# Designing a minibinder for a DUF4440 domain-containing protein

The target is a DUF4440 domain-containing protein from Bacteroidota.

Target sequence: MNKTINLKEQILELSLEKFRRKTFGQIDRVADLFDDGLEFTHLTGRMTSKSEWILQLRAKTFIYNKVKPQEHRVEVYGDMPVSVGKAWFTVNDGRIYKLIYTEVYTIKMGEWKLVPLYTRSYIKNERKWKEGN

Starting binder: MSEEEKKVLEIYKKELEEVLKEAEKNSGKISRKTLEELLKKFTNVTIISDDDDDSLFELQVKIVRRLAKLR

A model of the two together, with the target as the first chain:
């Protein structure tokens, strides 16, 4: 109970730091928060790998201008925090979206990383899943 | 919001509702296979929300809370 509350606070701060890095254009430091196997589902339903997405952010084909968090909830599944949040995002040419996001975290080499939700079966099939959509 | 984005949102909303129904059927204990199937639908996803409608946010929160109670 008490450990879960402390963990929820840590994940909230990490998520806010992620937004700060995105809006300050610190893309390499954003990449530091992402597990290498992380995939992103975009508004069109298209998925990109971490490397594809980071390339787009570095090339400024997608830009985070501003993020205004509204609400953020964290629950712990085993030893993995799962967060659901909503925030206003100003992106690209100034377009504004209200976005809902769900994030899964785990510790890797002493650092919290945003990760896909893992099972043993899921991890083994990562490459095939990306190719098969 | 474009028509394409509206279609993606509706598909996702229906998928989340199905995940919730399945999680509710399995309250308490759940097979590993069923858990893996539910979790594959629940990934790191960012979606557009309607300004006046928090129902999708509350649905995602409810699902996460339900899954956190399952083994």
């Amino acid at each position: 109970m008490n450990k879960t509350i402390n963990l929820k606070e840590q994940i909230l701060e990490l998520s806010l730091e992620k937004f700060r890095r995105k809006t300050f254009g610190q893309i390499d430091r954003v990449a530091d928060l992402f597990d290498d196997g992380l995939e992103f589902t975009h508004l069109t339903g298209r998925m990109t790998s971490k490397s594809e997405w980071i390339l787009q952010l570095r090339a400024k084909t997608f830009i985070y201008n501003k993020v205004k968090p509204q609400e953020h909830r964290v629950e712990v599944y085993g030893d993995m925090p799962v967060s659901v949040g909503k925030a206003w995002f100003t992106v690209n040419d100034g377009r504004i979206y209200k976005l809902i996001y769900t994030e899964v975290y785990t510790i890797k080499m002493g650092e919290w990383k945003l990760v896909p939700l893992y099972t043993r079966s899921y991890i083994k099939n990562e490459r095939k899943w990306k190719e098969g959509n | 919001m474009s028509e394409e984005e509206k279609k993606v949102l509706e598909i996702y909303k229906k998928e989340l509702e199905e995940v919730l129904k399945e999680a509710e059927k399995n309250s308490g204990k759940i097979s590993r296979k069923t858990l893996e199937e539910l979790l594959k639908k629940f990934t790191n996803v960012t979606i557009i929300s309607d300004d006046d409608d928090d129902s999708l946010f509350e649905l995602q929160v409810k699902i996460v809370r339900r899954l956190a109670k399952l083994r």

Every structure and binding outcome here is computed, and none has been measured.

## Glu5Asp/Asn44His/Thr46Ala

Problem: On the binder's strand, Asn44 hydrogen-bonds to the backbone of target Val115 and Thr46 rests against target Leu99, while binder Glu5 has no steady partner. How does Glu5Asp/Asn44His/Thr46Ala fare?

Solution: The candidate is expected to be a weaker binder, so the starting design remains the incumbent. No reliable pose emerges. Alanine may hold the strand less well than β-branched threonine, though any of the mutations could be responsible.

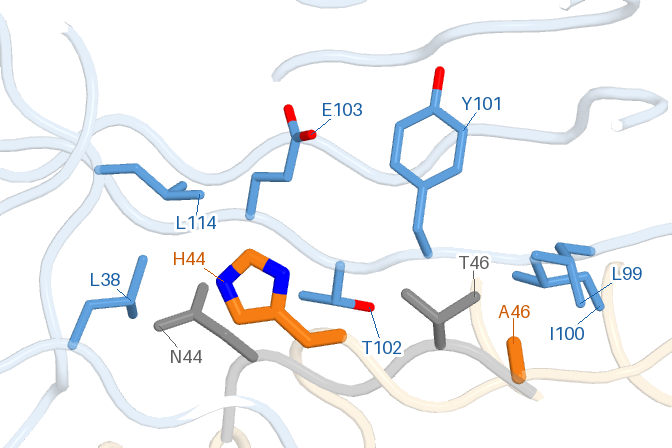
Asn44His and Thr46Ala near target Leu99, Ile100 and Thr102, with old side chains gray, new ones orange and target residues blue. These views use one predicted model apiece and draw its polar contacts as dashes; the text follows the consensus of the predictions, so the two can differ.

## Phe57Met/Leu70Val

Problem: Binder Phe57, on the third helix, lies across target Glu71, Val84, Gly85, Lys86 and Ile100. Binder Leu70 makes no lasting contact. What does Phe57Met/Leu70Val do?

Solution: Predicted binding weakens, and the incumbent stays. The model cannot place the candidate confidently. Glycine has no side chain, so target Gly85 plausibly leaves a flat spot that suits a ring better than flexible methionine.

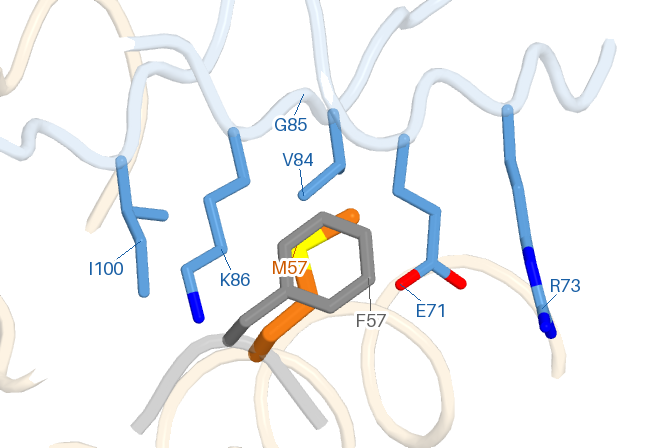
Phe57Met beside target Val84, Gly85, Lys86 and Ile100.

## Arg32His/Leu39His

Problem: On the binder's second helix, Leu39 meets target Leu117 and Arg32 has no regular partner. What follows from Arg32His/Leu39His?

Solution: We expect a weaker binder and keep the incumbent. The docking is uncertain, but a polar imidazole probably makes a poor substitute in a leucine-to-leucine contact.

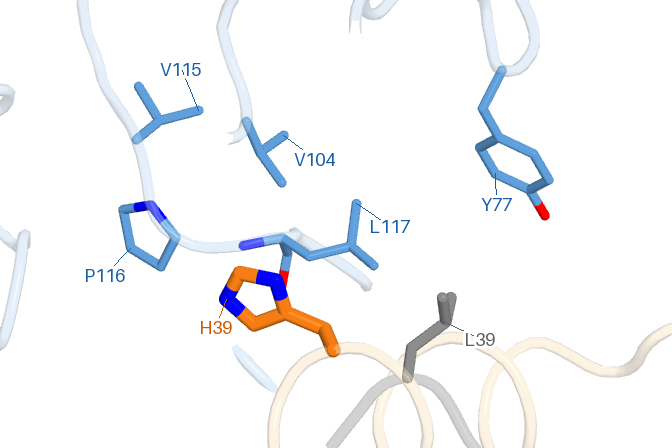
Leu39His, overlaid on the incumbent's pose, near target Tyr77 and Leu117.

## Leu39Arg/Phe57Tyr

Problem: Leu39Arg/Phe57Tyr puts a charge where the binder meets target Leu117 and adds a hydroxyl to the ring over target Gly85. What is the effect?

Solution: This candidate is expected to bind more weakly and is dropped. It has no dependable pose. Both mutations add polar groups to nonpolar contacts, where shedding water may be costly.

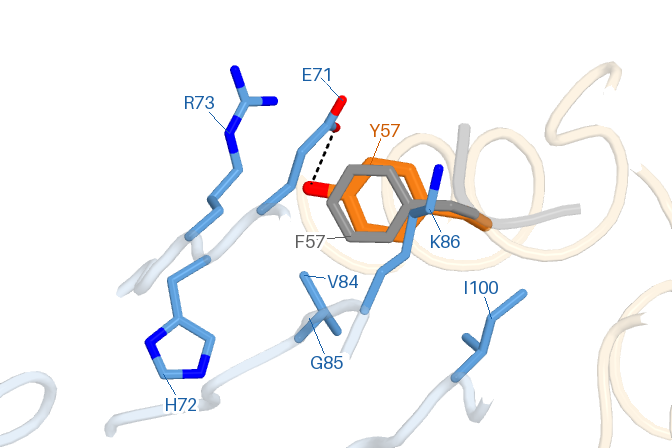
Phe57Tyr among target Glu71, Val84, Gly85 and Lys86.

## Asp50Glu/Leu56Asn/Val61Ala/Leu70Val

Problem: Binder Leu56 sits on target Ile100, and binder Val61 on target Arg73 and Val84. Binder Asp50 only grazes target Lys98, and Leu70 has no steady contact. How does Asp50Glu/Leu56Asn/Val61Ala/Leu70Val compare?

Solution: A much weaker binder is expected, leaving the incumbent in place. No convincing complex forms. Making one helix position polar and shrinking another likely strips away nonpolar surface that faces the target's sheet.

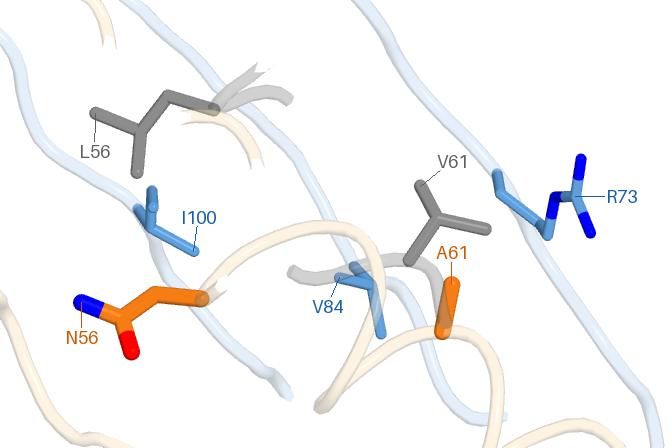
Val61Ala and Leu56Asn opposite target Arg73, Val84 and Ile100.

## Val8Phe/Val64Gln/Arg65Glu

Problem: Binder Val8 has no steady partner, while Val64 touches target Glu75, Val82 and Val84. Binder Arg65 forms a salt bridge with target Glu75 but sits near the like-charged target Arg73. What comes of Val8Phe/Val64Gln/Arg65Glu?

Solution: The candidate is expected to be a stronger binder and becomes the incumbent. Binder Phe8 reaches target Thr41, Leu43, Thr44 and Gly45, bringing the first helix into the interface. Binder Gln64 hydrogen-bonds to the backbone of target Val82 and, through its own backbone, to target Tyr77. Binder Glu65 pairs with target Arg73, turning repulsion into attraction. Any of these may help, evidently enough to offset binder Leu39 losing target Leu117.

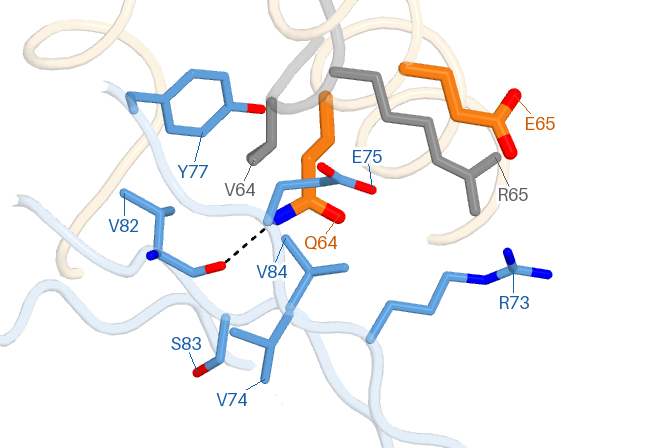
Val64Gln and Arg65Glu near target Arg73, Glu75, Tyr77 and Val82.

## Thr46Glu/Phe57Val

Problem: In the incumbent, binder Thr46 pairs backbone to backbone with target Thr41, and binder Phe57 still covers the patch around target Gly85. Where does Thr46Glu/Phe57Val lead?

Solution: It is expected to be a far weaker binder, and neither mutation is kept. The pose is unreliable. Valine probably cannot span the ring's footprint, and glutamate favors strands less than threonine does.

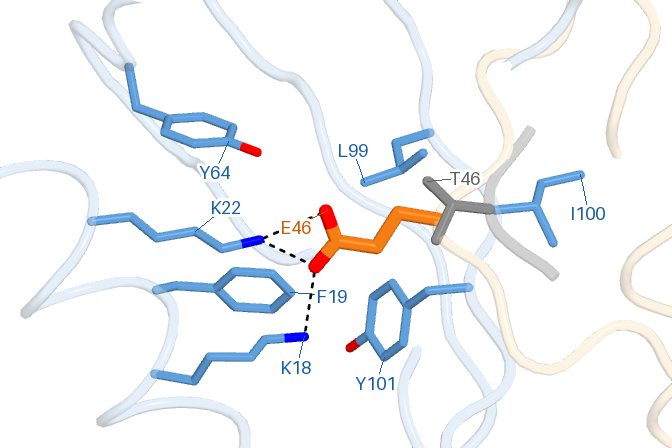
Thr46Glu with target Lys18, Phe19, Lys22 and Leu99.

## Ile47Lys/Ile48Glu

Problem: Binder Ile47 touches target Leu43 and pairs with the backbone of target Ile100. Binder Ile48 leans on target Tyr97. What happens with Ile47Lys/Ile48Glu?

Solution: Expected binding falls sharply, so the incumbent holds. Without a trustworthy pose the cause is a guess, but adjacent strand residues point opposite ways, so these mutations put charge on both faces of a hydrophobic stretch.

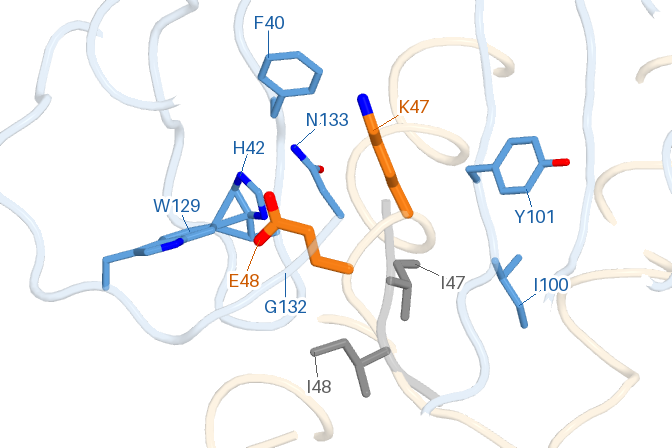
Ile47Lys and Ile48Glu, overlaid on the incumbent's pose, near target Phe40, His42, Ile100 and Tyr101.

## Ser49Val/Arg71Gln

Problem: Binder Ser49 pairs with the backbone of target Lys98. The binder's terminal Arg71 makes a salt bridge to target Glu75, bonds to the backbone of target Val76 and lies against target Tyr77. How does Ser49Val/Arg71Gln do?

Solution: A much stronger binder is expected, and it takes over as incumbent. Binder Val49 nestles against target Leu43 and Leu99. Binder Gln71 gives up the salt bridge but keeps Tyr77 and bonds to the backbones of target Val76 and Gly78. Binder Arg32 also reaches the backbone of Tyr77. Valine may firm up the strand's end while the amide suits exposed backbone, but their shares cannot be separated.

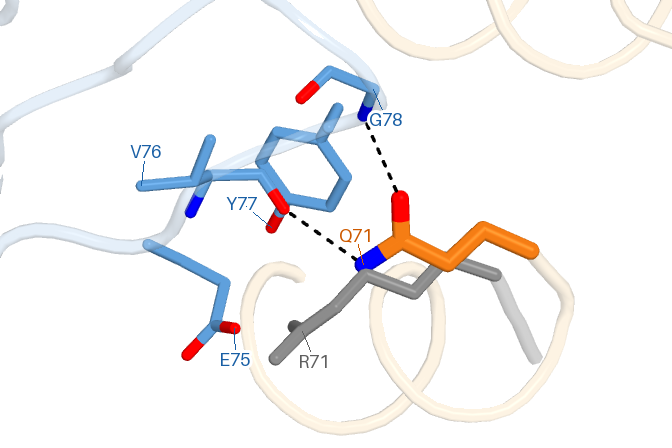
Arg71Gln alongside target Glu75, Val76, Tyr77 and Gly78.

## Glu15Leu/Ile47Met/Asp50Glu/Gln64Phe

Problem: Binder Ile47 now touches target Phe89 and Leu99, and binder Asp50 pairs with the backbone of target Lys98. Binder Gln64 bonds to the backbone of target Val82, while Glu15 has no steady contact. What does Glu15Leu/Ile47Met/Asp50Glu/Gln64Phe bring?

Solution: The prediction is for a much weaker binder, which is set aside. Binder Phe64 spreads from target Arg73 to Val84 but cannot make the Val82 hydrogen bond. Binder Met47 touches target Ile100, Glu50 swaps backbone pairing for a salt bridge with target Arg95, and Leu15 stays uninvolved. Binder Asp54 also loses its bridge to Lys98. The broader packing apparently fails to repay the lost polar bonds.

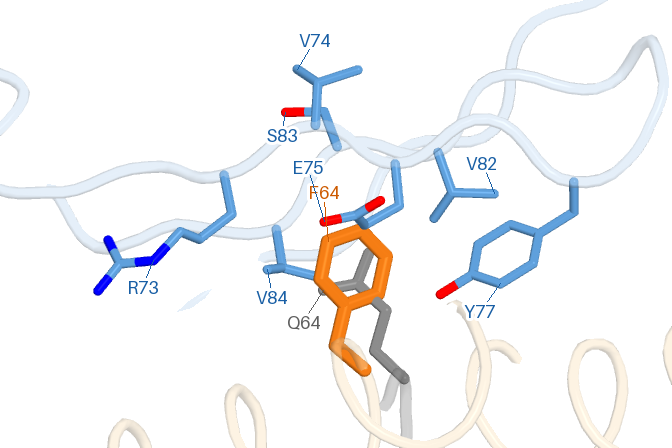
Gln64Phe over target Arg73, Glu75, Tyr77, Val82 and Val84.

## Phe8Thr/Thr43Val/Asp50Gln

Problem: Binder Phe8 covers target Thr41, Thr44 and Gly45, and binder Thr43 touches target Val104. Binder Asp50 contacts target Lys98 and Ile100. What is the result of Phe8Thr/Thr43Val/Asp50Gln?

Solution: This one is expected to be a weaker binder, and the incumbent stands. The pose shifts. Binder Val43 adds target Leu117, but Thr8 has no steady contact and Gln50 merely brushes the target's strand. Binder Glu4 also leaves target Thr44, suggesting that the first helix needs a large side chain to anchor it.

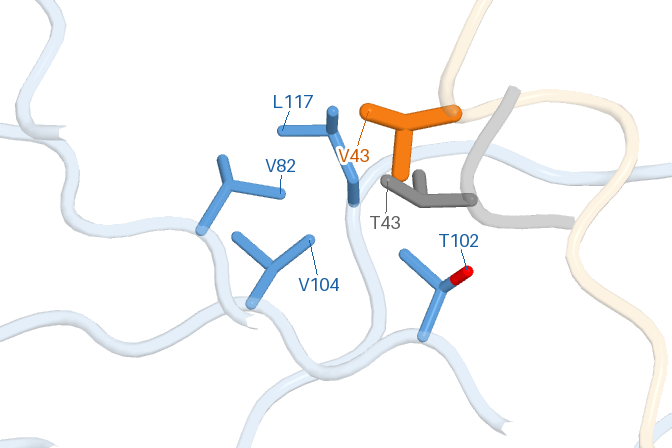
Thr43Val near target Val82, Thr102, Val104 and Leu117.

## Leu35Ile/Glu36Arg/Ile48Ala/Asp51Glu

Problem: Binder Leu35 rests on target Tyr77, and binder Glu36 skims target Leu117. Through their backbones, binder Ile48 and Asp51 bond to target Ile100 and Lys98, respectively. How does Leu35Ile/Glu36Arg/Ile48Ala/Asp51Glu compare?

Solution: Expected to be a stronger binder, this candidate becomes the incumbent. Binder Ile35 keeps Tyr77, Arg36 reaches target Met80, and Glu51 adds target Trp88 while retaining its backbone bond. Binder Ala48 makes only light contact, and Arg32 loses its bond to Tyr77. The longer side chains at binder positions 36 and 51 may help by laying their carbon stems on nonpolar surface.

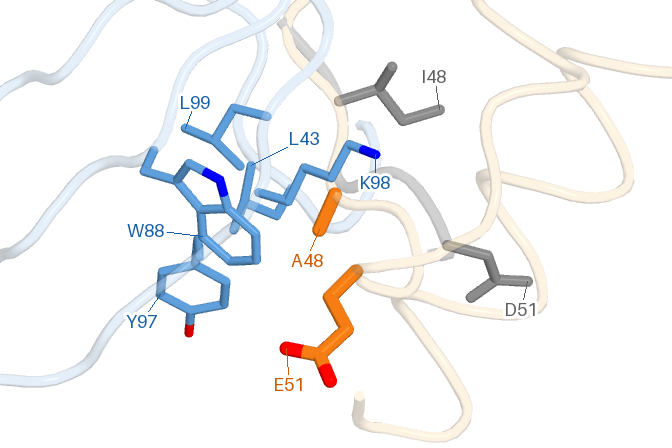
Ile48Ala and Asp51Glu near target Trp88, Tyr97 and Lys98, with the earlier binder overlaid on the candidate's pose.

## Leu39Arg/Phe57Tyr

Problem: Binder Leu39 now touches target Tyr77 and Leu117, while binder Phe57 lies on target Glu71, Val84, Gly85 and Lys86. How does Leu39Arg/Phe57Tyr behave in this background?

Solution: A far weaker binder is expected, so the incumbent remains. Binder Tyr57 keeps the ring's contacts and adds target Ile100. Binder Arg39 loses Leu117, however, and its helix neighbors Ile35 and Arg36 lose target Tyr77 and Met80. That hints at arginine unsettling the second helix, although the hydroxyl is never tested alone.

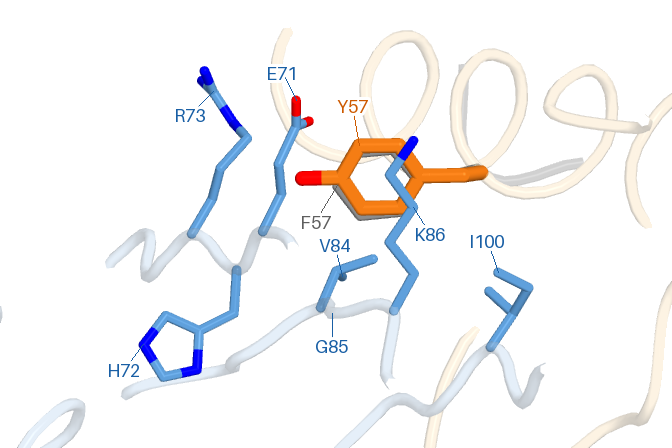
Phe57Tyr facing target Glu71, Val84, Gly85, Lys86 and Ile100.

## Leu56Val/Gln60Leu

Problem: Binder Leu56 sits against target Ile100, and binder Gln60 only lightly touches target Val84, Ile100 and Thr102. What changes with Leu56Val/Gln60Leu?

Solution: The pair is expected to make a stronger binder and is carried forward. Binder Val56 eases away from Ile100, while Leu60 settles onto Val84 and Thr102. Binder Phe42 also picks up target Val82. Leucine likely matches this largely nonpolar patch better than an amide does, though the valine may contribute.

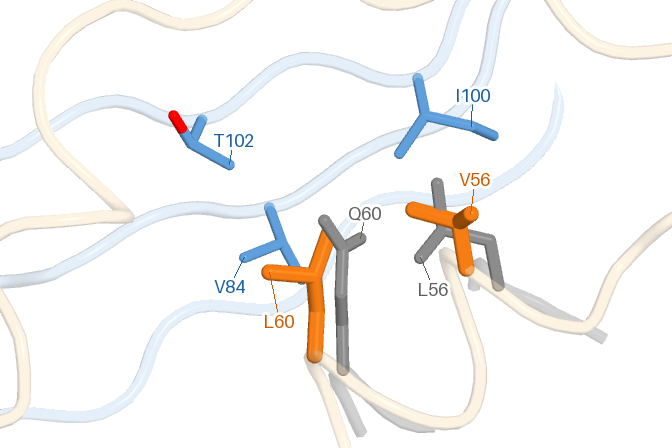
Gln60Leu and Leu56Val opposite target Val84, Ile100 and Thr102.

## Val49Gln/Glu65Gln

Problem: In the incumbent, binder Val49 pairs with the backbone of target Lys98 and touches target Ile100. Binder Glu65 forms a salt bridge with target Arg73. What does Val49Gln/Glu65Gln do?

Solution: Binding is expected to be about the same, and the incumbent is kept. Binder Gln49 preserves the pairing, reaches target Lys86 and bonds to the backbone of target Leu99. Binder Gln65 hardly meets Arg73, and Glu5 and Ala48 lose target Tyr97. Gains and losses may cancel.

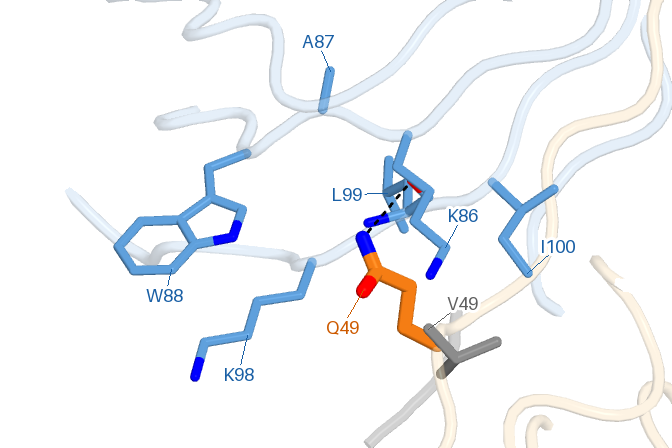
Val49Gln among target Lys86, Lys98, Leu99 and Ile100.

## Asp54Tyr/Glu65Gln

Problem: Binder Asp54 forms salt bridges with target Lys86 and Lys98, as binder Glu65 does with target Arg73. How does Asp54Tyr/Glu65Gln fare?

Solution: We expect a comparable binder, so the incumbent stays. Binder Tyr54 lies on target Lys86 and Ile100, Gln65 makes only glancing contact, and binder Asp52 takes over the bridge to Lys98. Packing and a neighboring acid seem able to stand in for the lost charges.

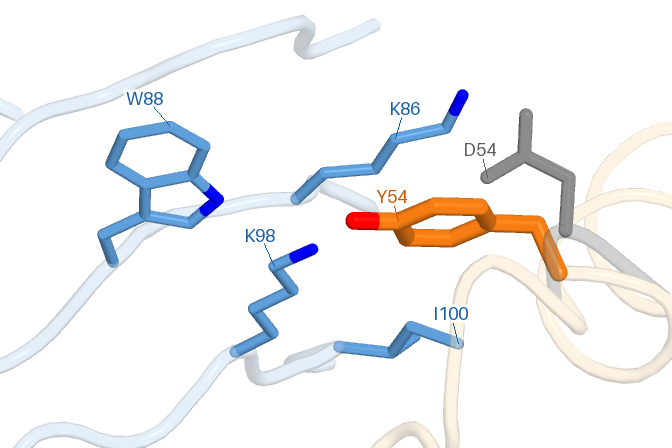
Asp54Tyr near target Lys86, Trp88, Lys98 and Ile100.

## Tyr12Ile/Glu51Asp/Glu65Ile

Problem: Binder Tyr12 grazes target Thr102, binder Glu51 rests on target Trp88, and binder Glu65 pairs with target Arg73. What follows from Tyr12Ile/Glu51Asp/Glu65Ile?

Solution: The candidate is expected to be a much weaker binder and is not kept. Binder Asp51 retains its backbone bond to target Lys98 but falls short of Trp88. Binder Ile65 touches Arg73, Ile12 brushes target Arg120, and Phe42 loses target Val82 and Val84. Since candidates with Gln65 hold level, lost packing is a likelier cause than the missing salt bridge alone.

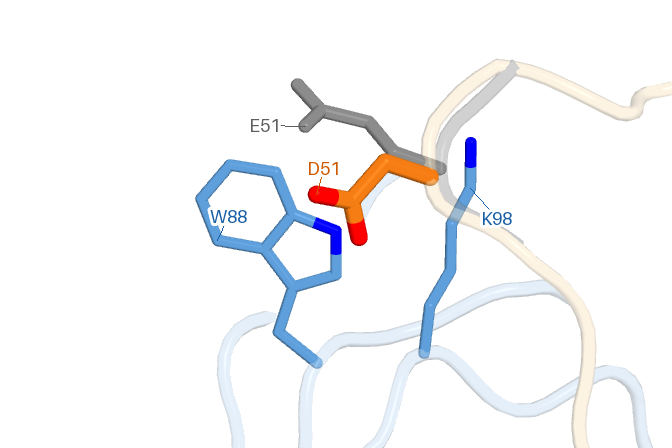
Glu51Asp beside target Trp88 and Lys98.

## The final design

The best design is the Leu56Val/Gln60Leu candidate, which also carries Val8Phe/Val64Gln/Arg65Glu, Ser49Val/Arg71Gln and Leu35Ile/Glu36Arg/Ile48Ala/Asp51Glu. It has a confidently modelled interface and is expected to be a far stronger binder than the start.

Final sequence: MSEEEKKFLEIYKKELEEVLKEAEKNSGKISRKTIRELLKKFTNVTIAVDEDDDSVFELLVKIQERLAKLQ

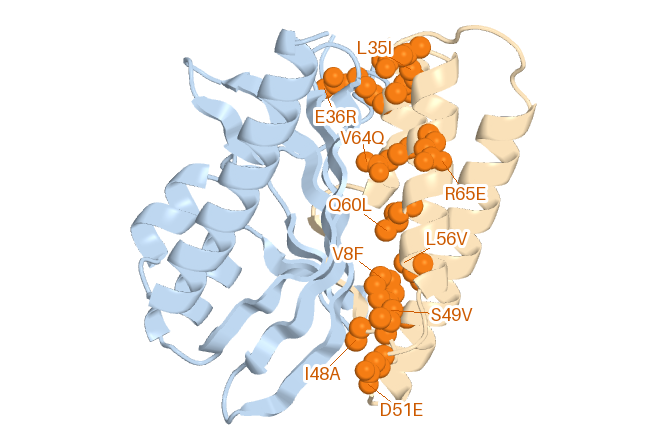
The final complex, with the target pale blue, the binder pale orange and side chains that differ from the start as orange spheres.

## What this target wants

The predictions favor a binder strand, spanning Asn44 to Val49, that pairs with the backbone of target Thr41, Lys98, Ile100 and Thr102. Its exact alignment varies between models, but candidates that put charges at binder positions 46 to 48 fare badly.

Around that strand, they favor nonpolar packing: binder Phe8 over target Thr41, Thr44 and Gly45, Phe57 over target Gly85, Phe42 and Leu60 on target Val84 and Thr102, and Ile35 and Leu39 on target Tyr77. At the edges, long side chains look useful, with binder Arg36 reaching target Met80 and Glu51 reaching target Trp88. Glutamines at binder positions 64 and 71 suit the target's exposed backbone at Val82 and Val76. The salt bridges from binder Asp54 and Glu65 appear replaceable.

Because mutations always arrive in groups, single-position lessons remain inferences. Still, the predictions argue against replacing binder Phe57, shrinking Phe8 or Glu51, putting a polar residue at position 39, or trading the Gln64 hydrogen bond for bulk.